Designing a minibinder against RusA

A tyrosine on an exposed strand marked one side of the binding site on RusA, an endodeoxyribonuclease from the Terrabacteria group. Beside it lay a helix bearing a mix of hydrophobic and charged side chains. The binder was a three-helix protein of 63 residues. All structures and binding outcomes described here were computed rather than measured.

Target sequence: MISFTVYGEPVAQGRPRATTVNGMTRLYDPKKSRDFKQYVKLAASDYRPAKLLEGPLELSVKVYKSTLKSFSKKKAAEAEQGLLRPSKKPDVDNYIKGIKDGLNKVIWHDDSQIVDLHVSKFYSQKPRIEIQVKPLSQEEEQLCLLLISKD

Starting binder sequence: GEEEYLEAAREFRRFQRLFNRNPGAADDEDLWERNEEAMERFNEELARYKAERERERERERRQ

The two are predicted to dock like this:
């Protein structure tokens, strides 16, 4: 199983974040060029397997968006516990598309290998994306069948 | 250019490795801010590099 976290604000295709370093405006407009899959690809490069994963895979993703500045301390704490969840755009599909594109040819050969997909969206004061890629091996399935039949 | 893009990529990867190896480091506000800056710098340099490559491909097609 390959597991790692991409630390930083998750970005769906489209809207760039405002920068607070060296001023708020740039000579170049980064809005047209932001590409979240490149963050994912770059972070994933340290977890590239010696051989790309083959066969059926389970992909599990937890997207943690920043808590809003309008949240009270109590509301932010509840959000951190998963009691308050983000229910507005961007859709999880927009995040997962960028994540799959970033991992393709880095972790696995082709997105068609993903036979189980789990995606959840949360708030956190530490915005990030937690990624797990689990091979679904015939050996593990056979072990489970063997254990069931052993009685 | 390419050199600036590669430098920005290395800086972003460095913070990602740090936080994955030491999750508590992400609680350090100074380190977190530097990670955010590295993300923004990488975005900017990637965009500039892509634009340079597009102009370069256009010139090659004309020759």
């Amino acid at each position: 199983m390959i597991s790692f976290t991409v630390y930083g604000e998750p970005v769906a295709q489209g809207r760039p974040r405002a920068t607070t370093v060296n001023g708020m405006t740039r000579l170049y407009d980064p809005k047209k060029s932001r590409d979240f899959k490149q963050y994912v690809k770059l972070a994933a490069s340290d977890y590239r397997p010696a051989k790309l994963l083959e066969g059926p895979l389970e992909l599990s993703v937890k997207v943690y968006k920043s808590t809003l500045k309008s949240f009270s301390k109590k509301k932010a704490a509840e959000a951190e516990q998963g009691l308050l969840r983000p229910s507005k755009k961007p859709d999880v599909d927009n995040y997962i598309k960028g994540i799959k594109d970033g991992l393709n040819k880095v972790i696995w050969h082709d997105d068609s290998q993903i036979v189980d997909l789990h995606v959840s969206k949360f708030y956190s004061q530490k915005p990030r994306i937690e990624i797990q890629v689990k091979p679904l091996s015939q050996e593990e399935e056979q072990l489970c069948l063997l254990l069931i039949s052993k009685d | 250019g390419e050199e600036e893009y590669l430098e920005a990529a290395r800086e972003f990867r460095r913070f990602q490795r740090l936080f994955n190896r030491n999750p508590g480091a992400a609680d350090d506000e100074d380190l977190w801010e530097r990670n955010e800056e590295a993300m923004e710098r990488f975005n900017e340099e990637l965009a500039r590099y892509k634009a340079e490559r597009e102009r370069e491909r256009e010139r090659e097609r004309r020759q």

Each design was made from, and compared with, the best one so far, called the working design. The first carried E36A, at a third-helix glutamate that only grazed target E9. With this mutation, predicted binding held steady, and the working design stayed as it was. The alanine made no lasting contact, and the glutamate had apparently contributed little.

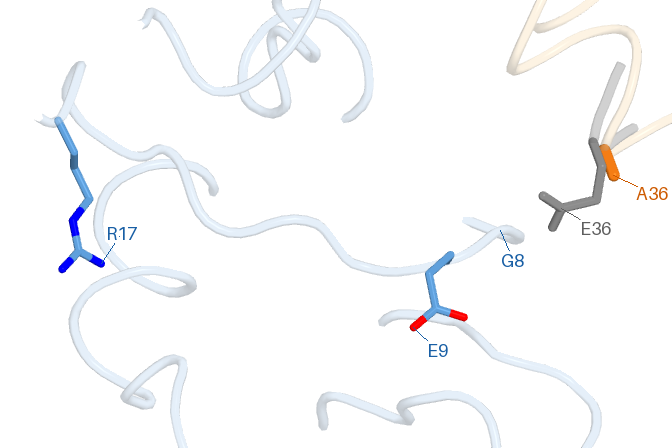
E36A near target G8, E9 and R17, with the old side chain gray, the new one orange and target residues blue. In every panel, a dashed line is a polar contact in that particular model; the text follows the consensus of the predictions, so the two can differ.

A9V enlarged a first-helix alanine that rested on target L42. The mutant looked like a step backward in the prediction and was dropped. Valine still touched L42, but binder R13 lost its hydrogen bond to target S45. A branched side chain may have been too bulky for this close approach, and valine also suits a helix less well than alanine.

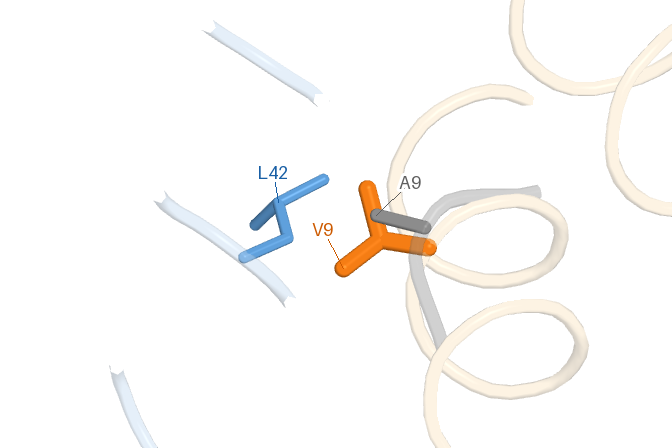
A9V beside target L42.

E40L and F42W came together in the third helix, where E40 formed a salt bridge with target R34 and F42 lay against target Q38, Y39 and L42. The verdict on predicted binding was a loss, and neither was kept. Tryptophan reached the same partners as phenylalanine, while leucine gave up the salt bridge and merely brushed Y39. Either the lost charge pair or the larger ring could have been responsible.

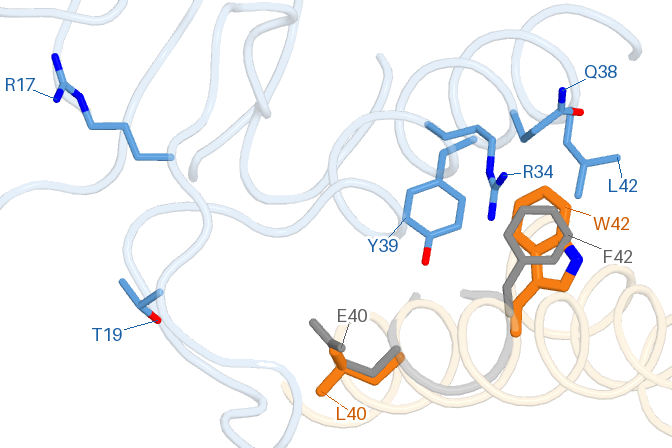
E40L and F42W with target R34, Q38, Y39 and L42.

The next design combined E33R and M39K. Binder E33 had no stable target contact, whereas M39 touched target G8 and Y39 and made a backbone hydrogen bond to the latter. With the pair, predicted binding improved, and this became the working design. R33 also made no stable contact, and K39 kept only the packing on Y39. In the first helix, however, F12 gained contact with target A43, and F19 a backbone hydrogen bond to target Y7, the strand tyrosine. The binder may have settled differently, though neither mutation could be credited alone.

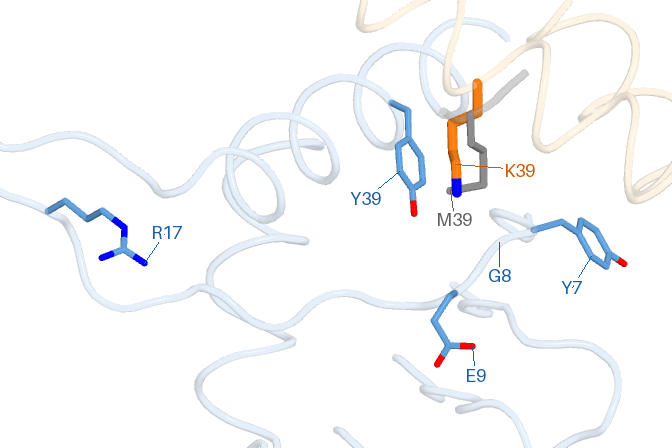
M39K with target Y7, G8, E9 and Y39.

N43T replaced a third-helix asparagine that now touched target D35 and hydrogen-bonded to target Q38. In the model it looked like a wash, and it was not adopted. Threonine kept the D35 contact without the hydrogen bond, suggesting that the bond was dispensable.

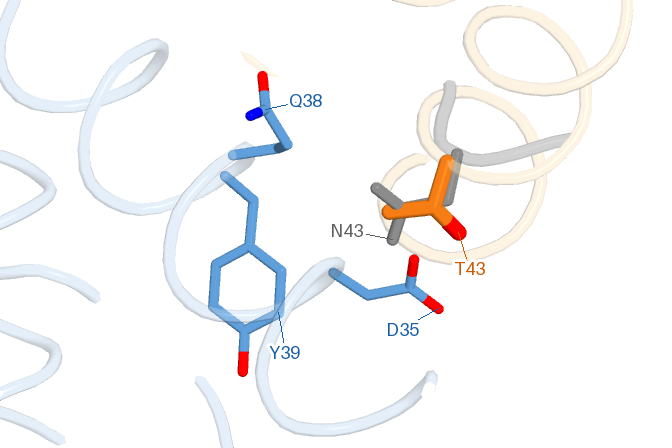
N43T with target D35, Q38 and Y39.

D27Q and L46R altered a second-helix aspartate paired with target K126 and a third-helix leucine lying against target Q38. Predicted binding came out far worse, and both were discarded. Q27 still touched K126 without the salt bridge, and R46 still touched Q38. Placing an arginine near target R34 may have been unfavorable, but the two effects could not be separated.

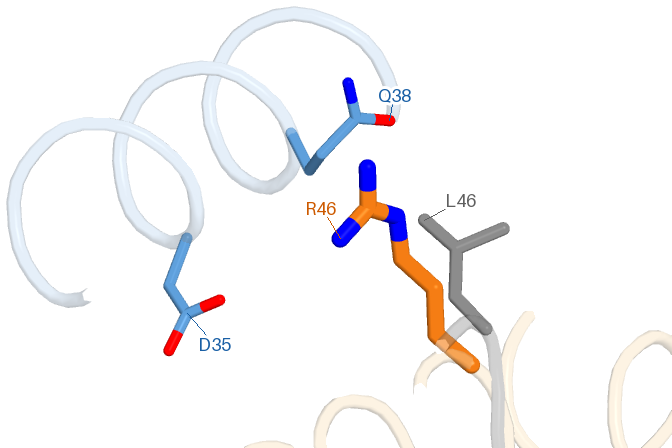
L46R beside target D35 and Q38.

K39L changed the binder lysine that rested on target Y39. With leucine there, computed binding was about the same, so lysine stayed. Leucine packed against the same ring, which suggested that the lysine's charge was not essential.

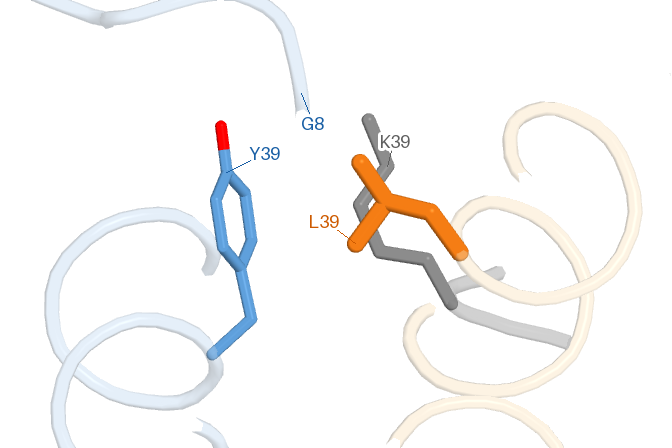
K39L beside target G8 and Y39.

F19L removed a first-helix aromatic ring that lay against target Y7. The mutant looked like a setback in the prediction and was set aside. Leucine retained both the contact and the backbone hydrogen bond, but binder A26 lost touch with Y7, W32 with target G8, and F12 with target A43. The broad phenylalanine ring probably supported the packing around the tyrosine better.

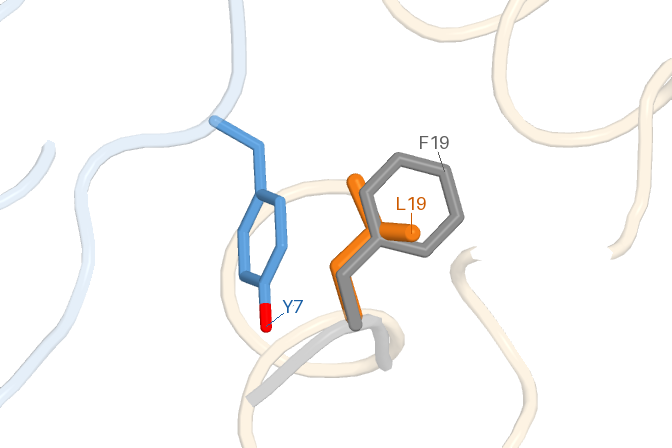
F19L against target Y7.

N43S returned to the binder asparagine that contacted target D35 and Q38. The computed verdict was improved binding, and this became the working design. Serine exchanged those contacts for a hydrogen bond to target Y39, while binder N20 gained contact with target Y47. Since threonine had brought no gain, the advantage may have come from a hydroxyl on a smaller, unbranched side chain.

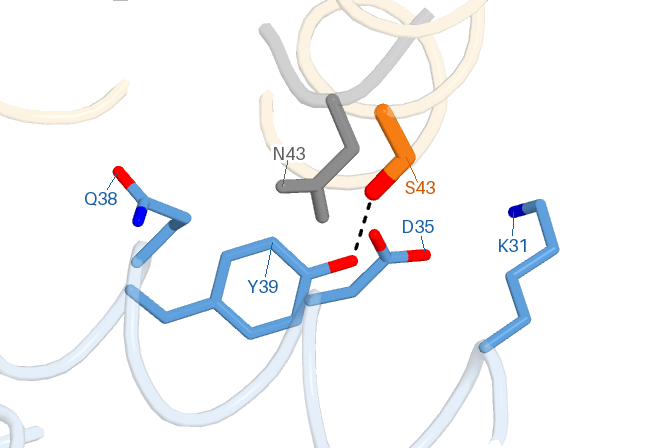
N43S among target K31, D35, Q38 and Y39.

A9I and R17D both fell in the first helix, where A9 touched target L42 and R17 formed a salt bridge with target D46. With these mutations, predicted binding weakened sharply, and neither was retained. Isoleucine still met L42, but D17 put a negative charge next to D46. Repulsion was a likely cause, perhaps compounded by the crowding suspected with valine at position 9.

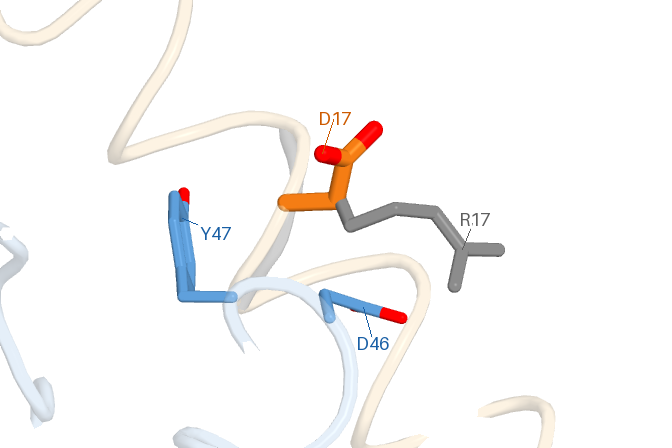
R17D near target D46 and Y47.

A26Q and W32M changed a second-helix alanine touching target Y7 and K126 and a third-helix tryptophan spanning target Y7, G8 and P127. The modelled mutant looked like a long step backward and was dropped. Glutamine kept the alanine's partners, but methionine made no stable target contact. Losing the broad indole surface was the more obvious explanation, although a cost from the larger residue at 26 could not be excluded.

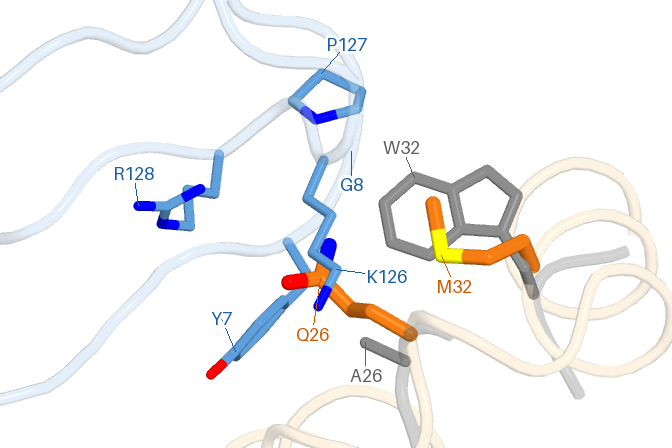
A26Q and W32M with target Y7, G8, K126 and P127.

A9L and D27A revisited the binder alanine on target L42 and the aspartate paired with target K126. The predicted result was much weaker binding, and the working design was unchanged. Leucine touched L42 while binder R13 lost its contact there, and A27 scarcely reached K126. Every larger residue tried at position 9 had now appeared in a poorer design, consistent with limited room, though only valine had been tested alone.

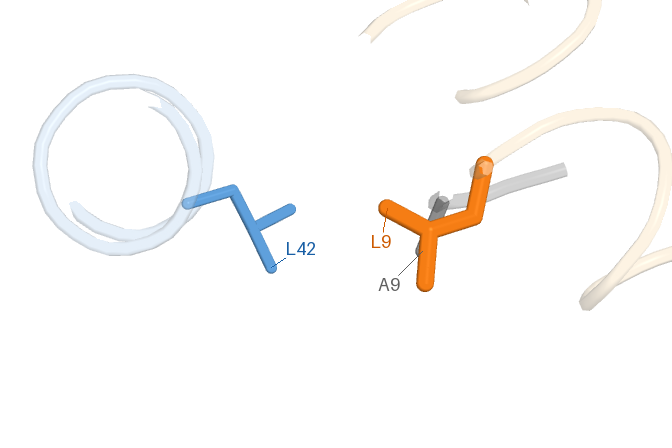
A9L against target L42.

K39Y put an aromatic ring in place of the binder lysine resting on target Y39. With it, predicted binding weakened, so lysine remained. The new tyrosine reached target Y7, G8, E9 and Y39 and hydrogen-bonded to the E9 backbone, while binder F19 lost its backbone hydrogen bond to Y7. The added contacts did not explain the decline, but the rigid ring may have shifted the binder in a way that lysine and leucine did not.

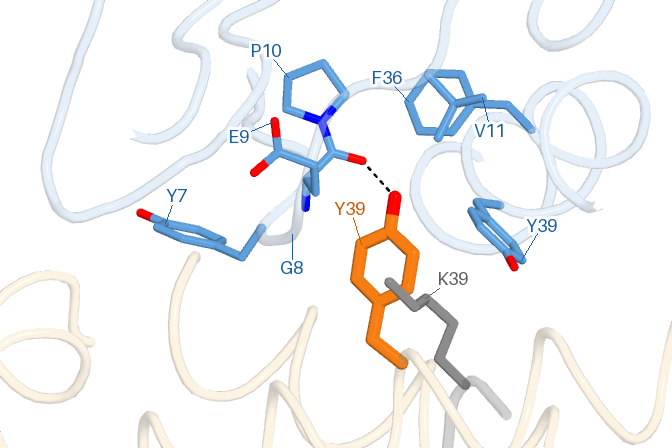
K39Y among target Y7, G8, E9 and Y39.

Q16S shortened a first-helix glutamine that touched target Y7 and hydrogen-bonded to its backbone. The mutant looked evenly matched with the working design in the prediction and was not taken forward. Serine only skimmed target T5 and A43, but binder K39 picked up a hydrogen bond to the Y7 backbone, possibly compensating.

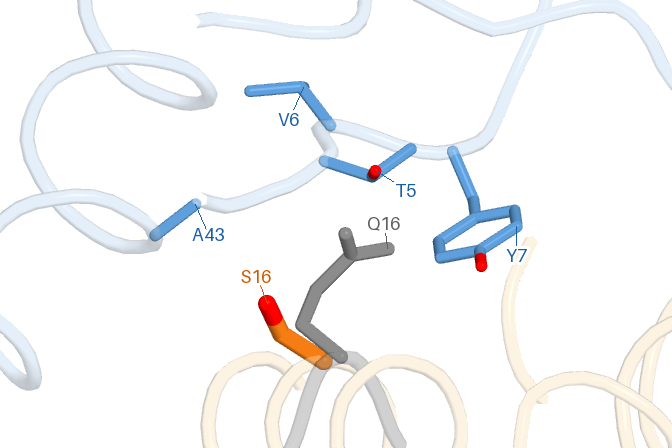
Q16S near target T5, V6, Y7 and A43.

D27W replaced the binder aspartate that formed a salt bridge with target K126. The verdict on predicted binding was no real change, and aspartate stayed. Tryptophan spread over target E80, Q125 and K126, while binder E29 took over the salt bridge. Aspartate was thus replaceable, at least when other contacts filled in, so its loss alone need not have explained the poor designs containing D27Q and D27A.

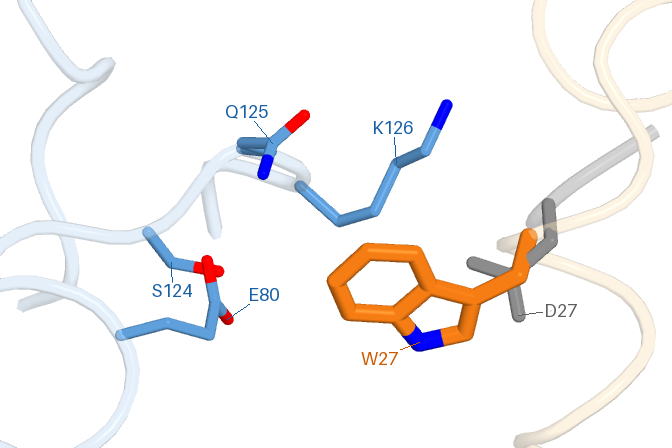
D27W with target E80, Q125 and K126.

N35F and A47S both lay in the third helix, where N35 by now only brushed target Y7 and A47 had no lasting target contact. With the pair, predicted binding improved, and both entered the working design. F35 packed against target Y7 and G8, S47 hydrogen-bonded to target R34, and binder S43 shifted its hydrogen bonding from target Y39 to K31 and D35. Each mutation had turned a nearly idle position into a contact suited to its surroundings, so either or both could have helped.

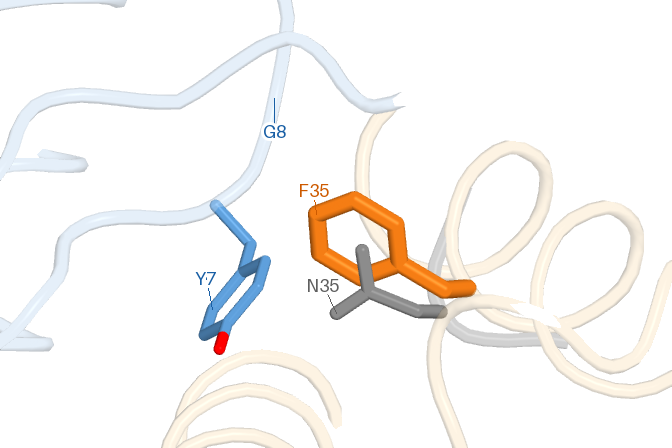
N35F against target Y7 and G8.

This design was the best overall. It carried E33R, N35F, M39K, N43S and A47S, had a confidently modelled interface, and was predicted to bind far better than the starting binder.

Final binder sequence: GEEEYLEAAREFRRFQRLFNRNPGAADDEDLWRRFEEAKERFSEELSRYKAERERERERERRQ

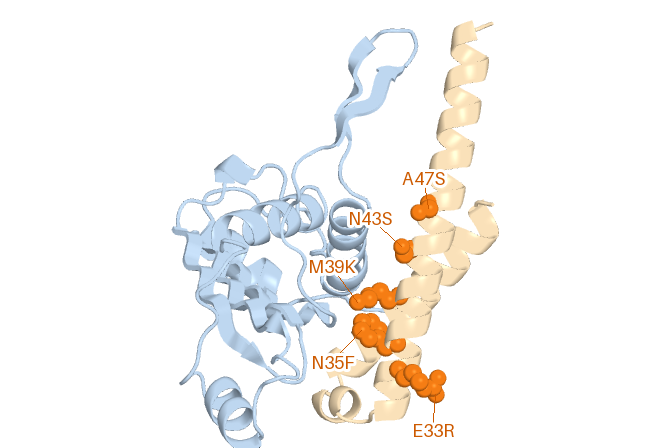
The final complex, with the target pale blue, the binder pale orange and side chains that differ from the start shown as orange spheres.

The predictions favored a binder that surrounded target Y7 and the adjacent G8 with aromatic rings, supplied by F19, W32 and F35, while binder Q16 and N20 hydrogen-bonded to the backbone of the target strand. On the target helix, Y39 and L42 were covered by binder F12 and F42, with a small alanine preferred at position 9. Target D46 was matched by the positive charges of binder R13 and R17, and the polar patch of target K31, R34 and D35 by serines at 43 and 47. Binder position 39 accepted lysine or leucine, and positions 16, 27 and 36 each tolerated a substitution.

The changes to avoid, on these predictions, were added bulk at binder position 9, leucine at 19 and tyrosine at 39. Paired mutations also cautioned, less directly, against an acid facing target D46, removal of binder W32, arginine at 46, and combining leucine at 40 with tryptophan at 42.